Designing a minibinder against endonuclease III

Our target was endonuclease III from the Haloferacaceae, a family of salt-loving archaea.

Here is the target sequence: MTNSRNSPDDDPRNSPDENPTVHSLDPAVLGTDDDPLALGSRSPVGTYALVFDAPAATIDVGALGEHRVSAGAYVYVGSAFGTGGLRRVLRHRRVAAGDHDARHWHVDYLGGHPAVGLARVVCVTDRDVECAVATELASSLGATAVDGFGSSDCSCDAHLARGDSVETATPLVEAAFRSKM

We began from this 93-residue minibinder: MLKKLSKNKFLLIMDLKLPGHKIFRADVIFKVYISDKSPALDSINVFLFDKETGENVTKDIPYTDEIFDEIEDQIEEALKKLGGNGENVFNFL

Predicted starting complex, target first:
Amino acid sequence: MTNSRNSPDDDPRNSPDENPTVHSLDPAVLGTDDDPLALGSRSPVGTYALVFDAPAATIDVGALGEHRVSAGAYVYVGSAFGTGGLRRVLRHRRVAAGDHDARHWHVDYLGGHPAVGLARVVCVTDRDVECAVATELASSLGATAVDGFGSSDCSCDAHLARGDSVETATPLVEAAFRSKM
Amino acid sequence: MLKKLSKNKFLLIMDLKLPGHKIFRADVIFKVYISDKSPALDSINVFLFDKETGENVTKDIPYTDEIFDEIEDQIEEALKKLGGNGENVFNFL
Repeated sequence: MTNSRNSPDDDPRNSPDENPTVHSLDPAVLGTDDDPLALGSRSPVGTYALVFDAPAATIDVGALGEHRVSAGAYVYVGSAFGTGGLRRVLRHRRVAAGDHDARHWHVDYLGGHPAVGLARVVCVTDRDVECAVATELASSLGATAVDGFGSSDCSCDAHLARGDSVETATPLVEAAFRSKM
Repeated sequence: MLKKLSKNKFLLIMDLKLPGHKIFRADVIFKVYISDKSPALDSINVFLFDKETGENVTKDIPYTDEIFDEIEDQIEEALKKLGGNGENVFNFL
């Protein structure tokens, strides 16, 4: 059997109406040889969710001051259709690990806290479903966003939702992506 | 140039100089969420164009943190100009 999958005419980016796969990944895999997105060398576009594991803690959000967060899983939904695509997630991971100082992104104030860890990444390529997924998660996780996050000024529903734990939240995030792609 | 597209969504058109490359036009689409004391950025998407040909070269330019750090700094500077010196920029919004 000839290996026709290596043909230049089989470029996956030429099939925008394909049914893309929902990826649910350990963040440590991203950018390695085991990364199904190949973020070390490729820049696929799409929609992503970051699942953070946070203890009950007080978070210093710069000029916003100190904010108390309840223990739980905090889920941020974003889109990545510009330069770099989903490699943006690698940047969020570096901030969460303390390997890059971030001071502008809403999510990076939470993710950059030393007691908070990035536990899961869920994403889909080639589909812009940010608002649809965020709306579904606001309903299915049953928790409100932390004060000062998920502002009501958003043109869609809140981008940050809270669940009880990473274990219980992750399947709901996966289901939200599968239902909205 | 900074243009409001909708309630929380903006377009910043800026020049972007990358090491080893010529200057590009960057169309930066982003959201801003109001907090009590400072704006918080979200959903920053950057599209790059060759200034001579107008070609969209977004997929051709390698990702680096330095690019996004520069973009974020330029967004902050543009928002400060809109809102004046160090004030809550969203008093104009």

The site on the target included a loop running through Phe81, Gly82 and Thr83, a helix bearing Arg87, Arg88, Arg91 and Arg94, and a row of ring side chains at His104, Trp105 and His106. The starting binder laid its fourth strand across this surface and brought an acidic helix alongside. Every structure and binding outcome you will meet was computed, and none was measured at the bench. Each trial changed the best design so far, which I will call the parent sequence.

Trial 1. The first variant assessed carried L41F, N45E and Y63F, and its predicted binding was weaker than that of the parent sequence. It could not be placed reliably on the target, so we had only the old contacts to go on. The binder's Leu41 had paired backbones with target His104, Asn45 had hydrogen-bonded to target Phe81, Gly82 and Arg88, and Tyr63 had rested against the arginine helix. Any of the three changes could have been responsible.

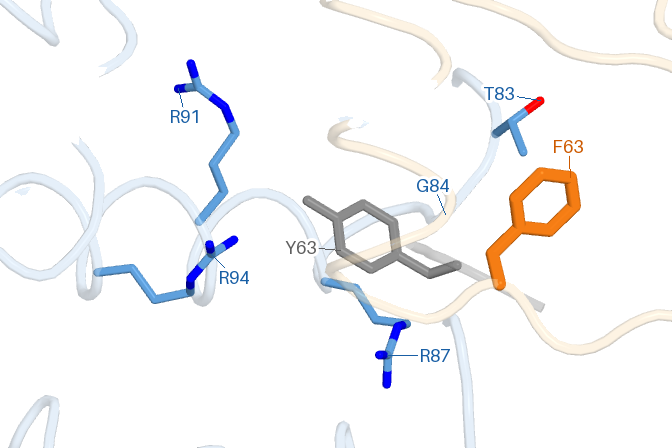
Binder change Y63F near target Gly84, Arg87 and Arg91, with the old side chain in gray, the new one in orange and target residues in blue. Dashes in these pictures mark polar contacts in a single prediction; the description keeps to bonds found in a majority of the models.

Trial 2. Carrying I34P, the design was predicted to bind more strongly than the parent sequence, and the change was kept. This binder loop position only grazed the target, at Ser151 and Asp153 before and at Leu64 afterward. Nearby, binder Lys31 gained a salt bridge with target Asp157, and binder Asp42 no longer sat near the like charge of target Glu130. Proline restricts the backbone, so it may have helped by repositioning its neighbors.

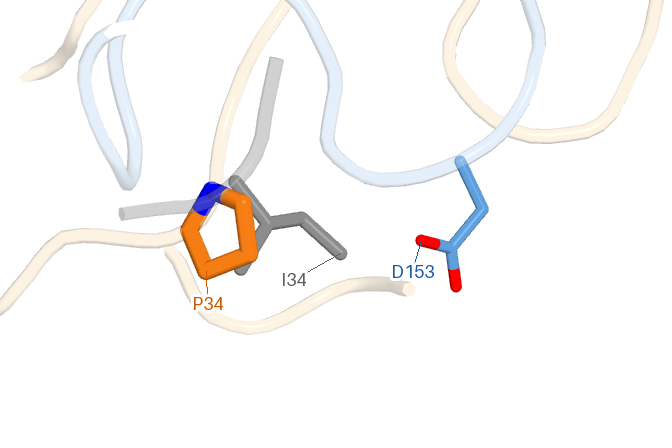
Binder change I34P, shown with target Asp153.

Trial 3. A quick look at S43T, K59R and D69S: together they seemed to hurt predicted binding badly. Thr43 made a hydrogen bond to target Tyr76, and Arg59 reached target Val45. On the binder's helix, however, Asp69 had formed salt bridges with target Arg91 and Arg103 and a hydrogen bond to His100, and serine kept none of them. Losing that charge was a plausible cause, though it was not tested alone.

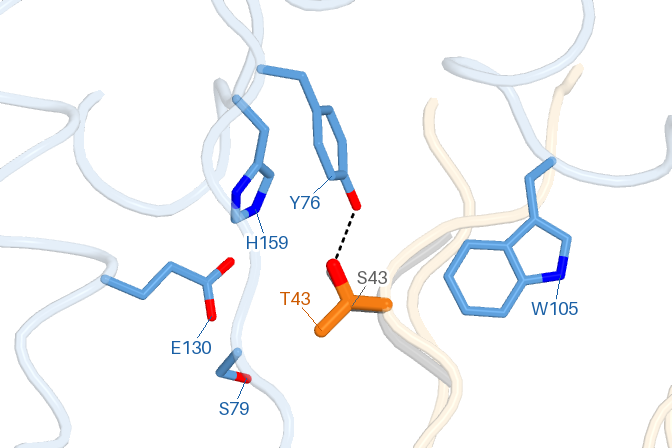
Binder change S43T among target Tyr76, Trp105, Glu130 and His159.

Trial 4. With Y33E, P39Y and I44E, the modelled association seemed to deteriorate sharply, and the binder sat differently on the target. Its Tyr33 had lain against target His106 and Gly150, and its Ile44 against Trp105; neither glutamate found a lasting partner. Binder position 39 traded target His104 for His100. A carboxylate is costly to take out of water, which may have made it a poor substitute beside those rings.

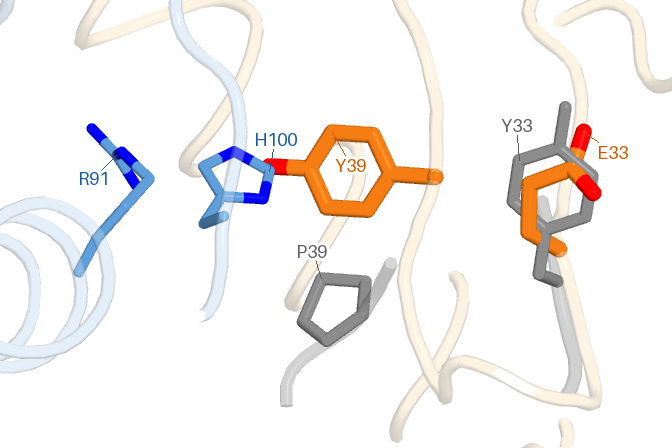
Binder changes Y33E and P39Y with target Arg91 and His100, the old binder laid onto the new pose.

Trial 5. The S38K, L41I and V46A variant was a keeper, predicted to bind the target better. In the binder's loop, Ser38 had hardly reached the target, whereas the longer Lys38 lay against target Ala63 and Leu64. On the strand, Ile41 kept the backbone bond to target His106 but lost leucine's contacts with His104, and Ala46 kept the backbone bond to Thr83 without valine's packing. The new loop contact may have outweighed those losses, but the changes were not separated, and all three went forward.

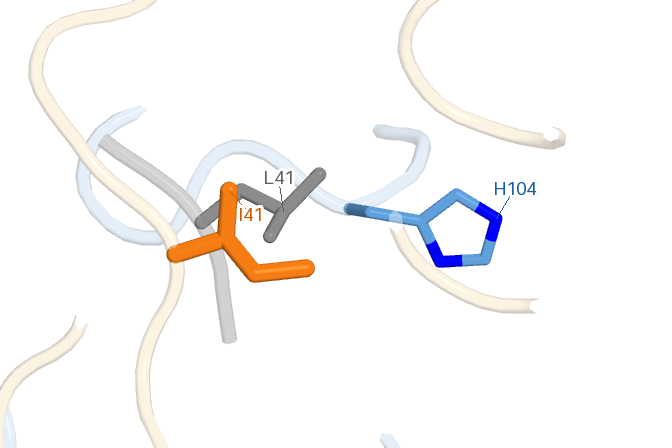
Binder change L41I beside target His104.

Trial 6. Next to be assessed was the D27E, D42S and A46V variant, whose predicted binding was on par with that of the parent sequence. Binder position 27 stayed out of contact. Ser42 kept aspartate's hydrogen bond to target Tyr76 but not the one to Trp105, while Val46 restored packing against target Thr83. These effects may have been small or may have cancelled, and the parent sequence stayed.

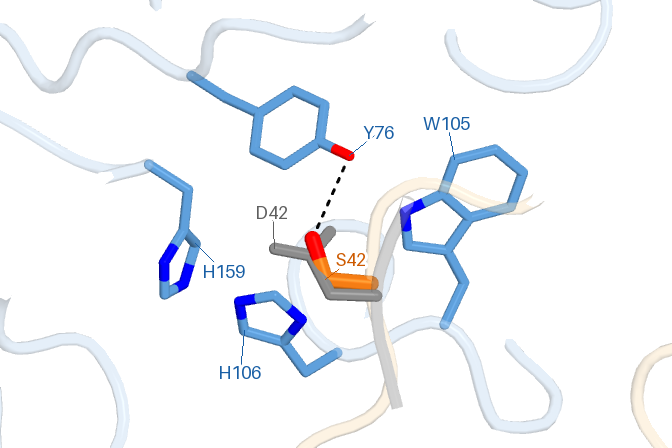
Binder change D42S with target Tyr76, Trp105, His106 and His159.

Trial 7. Carrying F47D, D65T and D69Y, the design was expected to be a far weaker binder than the parent sequence. No trustworthy placement emerged, but consider what had been removed. Binder Phe47 had covered target Phe81 and Gly82, while binder Asp65 and Asp69 had between them formed salt bridges to target Arg91, Arg94 and Arg103. Giving up an aromatic contact along with those charge pairs was probably too much.

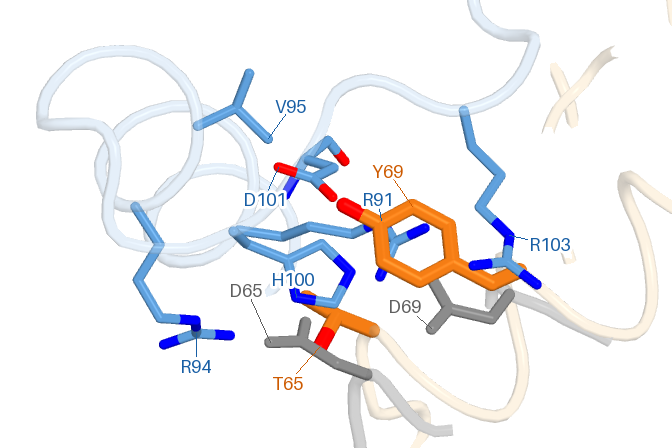
Binder changes D69Y and D65T near target Arg91, Arg94, His100 and Arg103, the variant laid onto the earlier design's pose.

Trial 8. Briefly, H21Y, F24L and F68W: these seemed to hurt computed binding. Binder positions 21 and 24 had no steady partner on the target before or after. On the helix, Trp68 kept phenylalanine's contacts with target Thr83, Arg88 and Arg91, but lost Trp105. The larger ring may have fitted less well, or the other changes may have disturbed the binder's own fold; the contacts did not settle it.

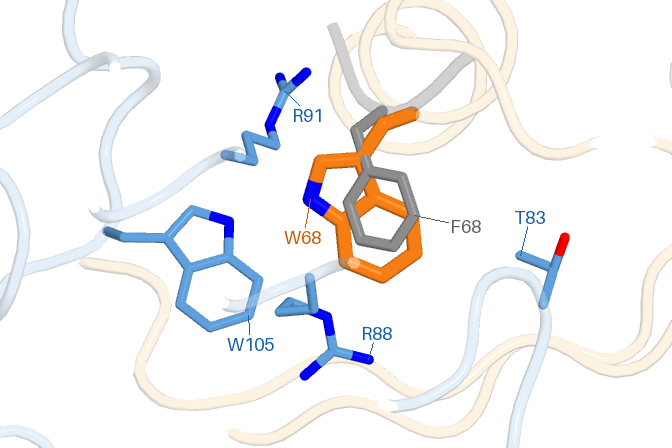
Binder change F68W among target Thr83, Arg88, Arg91 and Trp105.

Trial 9. With I44W, Y63N and E72I, the predicted association seemed to deteriorate greatly. Binder Trp44 retained isoleucine's contacts. But Tyr63 had stretched across target Gly84, Arg87, Arg88 and Arg91, and asparagine reached only the glycine. Ile72 could make neither glutamate's salt bridge to target Arg91 nor its hydrogen bonds to the backbone of His104 and Trp105. Arginines pair well with both aromatic rings and acids, so these two changes were the likelier culprits.

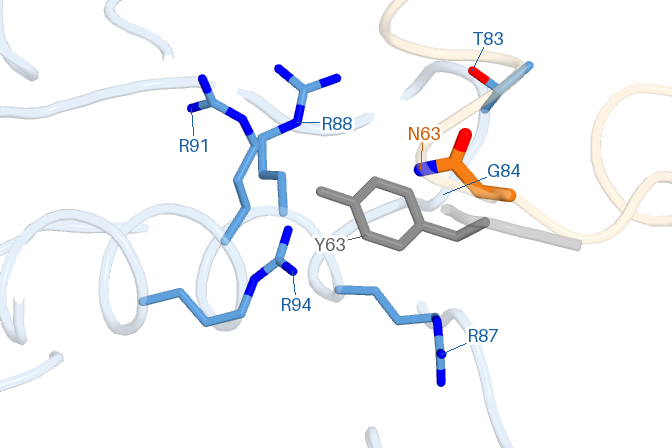
Binder change Y63N with target Gly84, Arg87, Arg88 and Arg91.

Trial 10. The N45D variant was one to drop, predicted to bind the target worse. On the binder's strand, Asn45 had hydrogen-bonded to the target backbone at Ser79, Phe81 and Gly82, and also to Arg88. Aspartate gained a salt bridge with Arg88 but lost the bonds to Ser79. An amide both donates and accepts hydrogen bonds, while a carboxylate only accepts, and that versatility apparently mattered more here than charge.

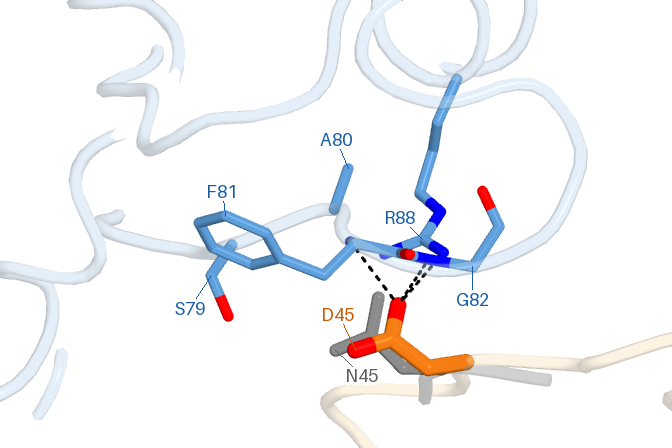
Binder change N45D beside target Ser79, Phe81, Gly82 and Arg88.

Trial 11. Here it was the S35A variant that was assessed, and its computed binding matched that of the parent sequence. Binder Ser35, in a loop, had only brushed target Leu64 and Gly148. Alanine settled against Leu64, but this small nonpolar contact brought no evident benefit, and the change was not kept.

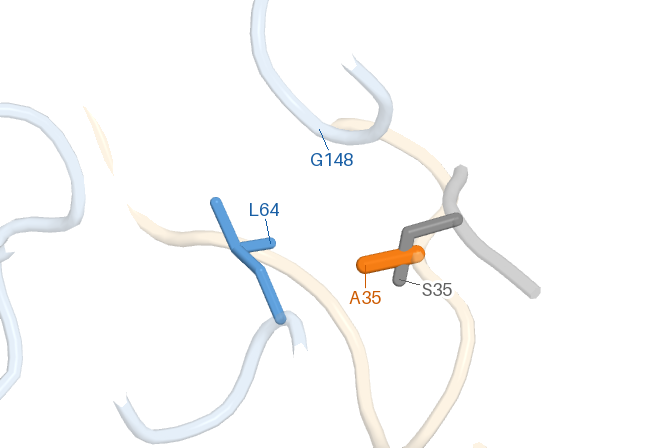
Binder change S35A near target Leu64 and Gly148.

Trial 12. Carrying S43D, I44P and N45D, the design was predicted to be a much weaker binder than the parent sequence. Both new aspartates formed salt bridges with target Arg88, and Pro44 kept the contacts with Arg88 and Trp105. Yet position 45 again lost its bonds to target Ser79, and binder Asp42 lost its bond to Trp105. The contacts did not fully explain so large a fall; a proline within the strand and the crowding of acids may have added strain.

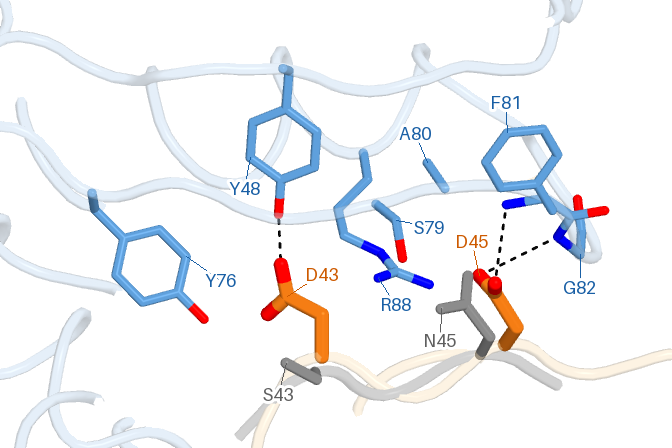
Binder changes N45D and S43D with target Tyr48, Ser79, Phe81 and Arg88.

Trial 13. A quick pass on N45I: it seemed to hurt predicted binding. Isoleucine merely skimmed target Ser79, Phe81, Gly82 and Arg88, with no polar side chain to replace asparagine's hydrogen bonds. Both an acid and a hydrocarbon had now fallen short as single changes, suggesting that this spot favored the amide.

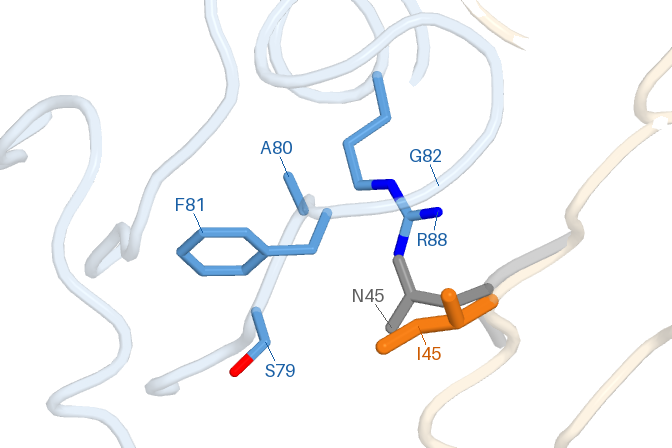
Binder change N45I beside target Ser79, Phe81, Gly82 and Arg88.

Trial 14. With D65H, the modelled association seemed to deteriorate steeply. On the binder's helix, Asp65 had formed salt bridges with target Arg91 and Arg94 and touched His100. Histidine, mostly uncharged at neutral pH, only leaned on Arg94. Because this change came alone, it was our clearest evidence that these arginines favored a negative partner.

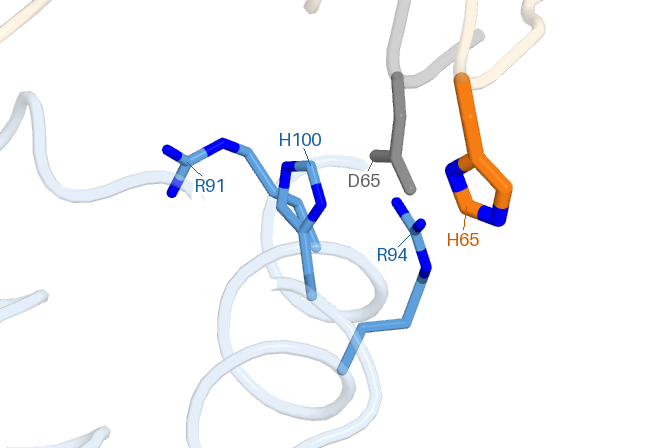
Binder change D65H with target Arg91, Arg94 and His100.

Trial 15. The I29Y, I44M and K59D variant was one to keep, expected to bind the target better. Binder positions 29 and 59 had lacked steady partners, and now, in a shifted pose, both engaged the target's N-terminal segment. Tyr29 lay against target Ser7 and Pro8, while Asp59 hydrogen-bonded to Asn3 and formed a salt bridge with Arg5. Binder Met44 preserved the backbone bond to target Arg88 and the packing on Trp105. The wider interface probably explained the gain, though no single change could be credited, and all three entered the parent sequence.

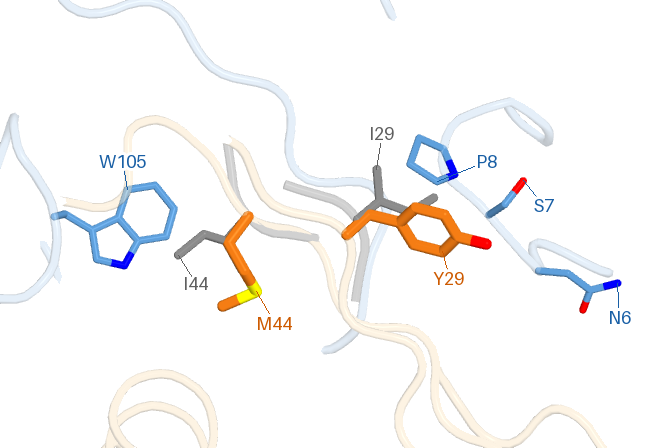
Binder changes I44M and I29Y with target Asn6, Ser7, Pro8 and Trp105.

Trial 16. When the S35G variant was assessed, its predicted binding was level with that of the parent sequence. Glycine, like serine, made only glancing contact with target Leu64. As with alanine earlier, the choice of small residue at this binder position seemed to matter little, and the parent sequence stood.

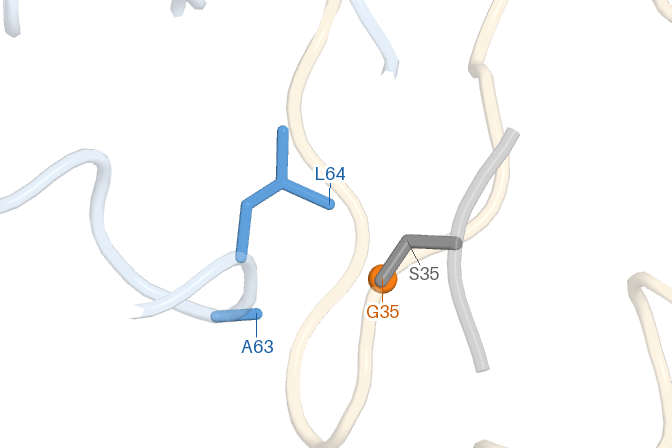
Binder change S35G near target Ala63 and Leu64.

The best design overall came from trial 15 and carried I29Y, I34P, S38K, L41I, I44M, V46A and K59D. It was predicted to bind far better than the starting design, and its interface was modelled with confidence.

Here is its sequence: MLKKLSKNKFLLIMDLKLPGHKIFRADVYFKVYPSDKKPAIDSMNAFLFDKETGENVTDDIPYTDEIFDEIEDQIEEALKKLGGNGENVFNFL

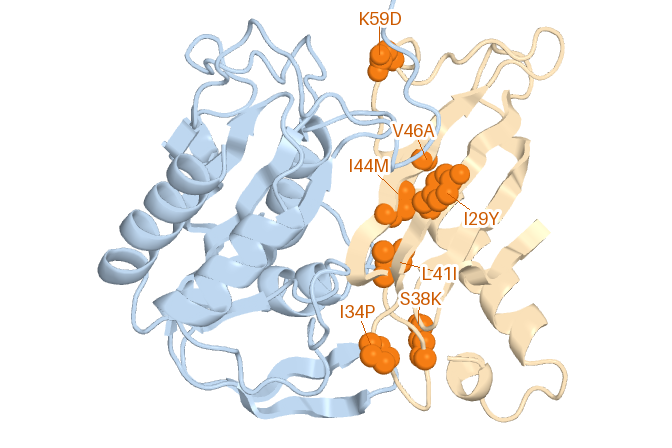
The whole final complex, with the target in pale blue, the binder in pale orange and the side chains that differ from the start as orange spheres.

So what did this target want from a binder? The predictions favored a strand whose backbone paired with target Thr83, His104 and His106, with asparagine at binder position 45 bonding into the target from Ser79 to Gly82. They also favored an acidic helix facing target Arg91 and Arg94, with direct evidence for binder Asp65 and support from combined changes for Asp69 and Glu72. Around that core, the better designs kept a nonpolar side chain at binder position 44 against target Trp105, and aromatic rings at binder positions 33, 47, 63 and 68.

Predicted gains came from proline at binder position 34 and from sets of changes that added contacts at the edges, through Lys38 near target Ala63, and Tyr29 and Asp59 at the target's N-terminus. Binder position 35 tolerated each small residue tried. The predictions argued against replacing Asn45, even for a new salt bridge, and against removing the helix's acids. Less certainly, since those changes came in groups, they also disfavored putting acids at the packing positions or proline within the binding strand.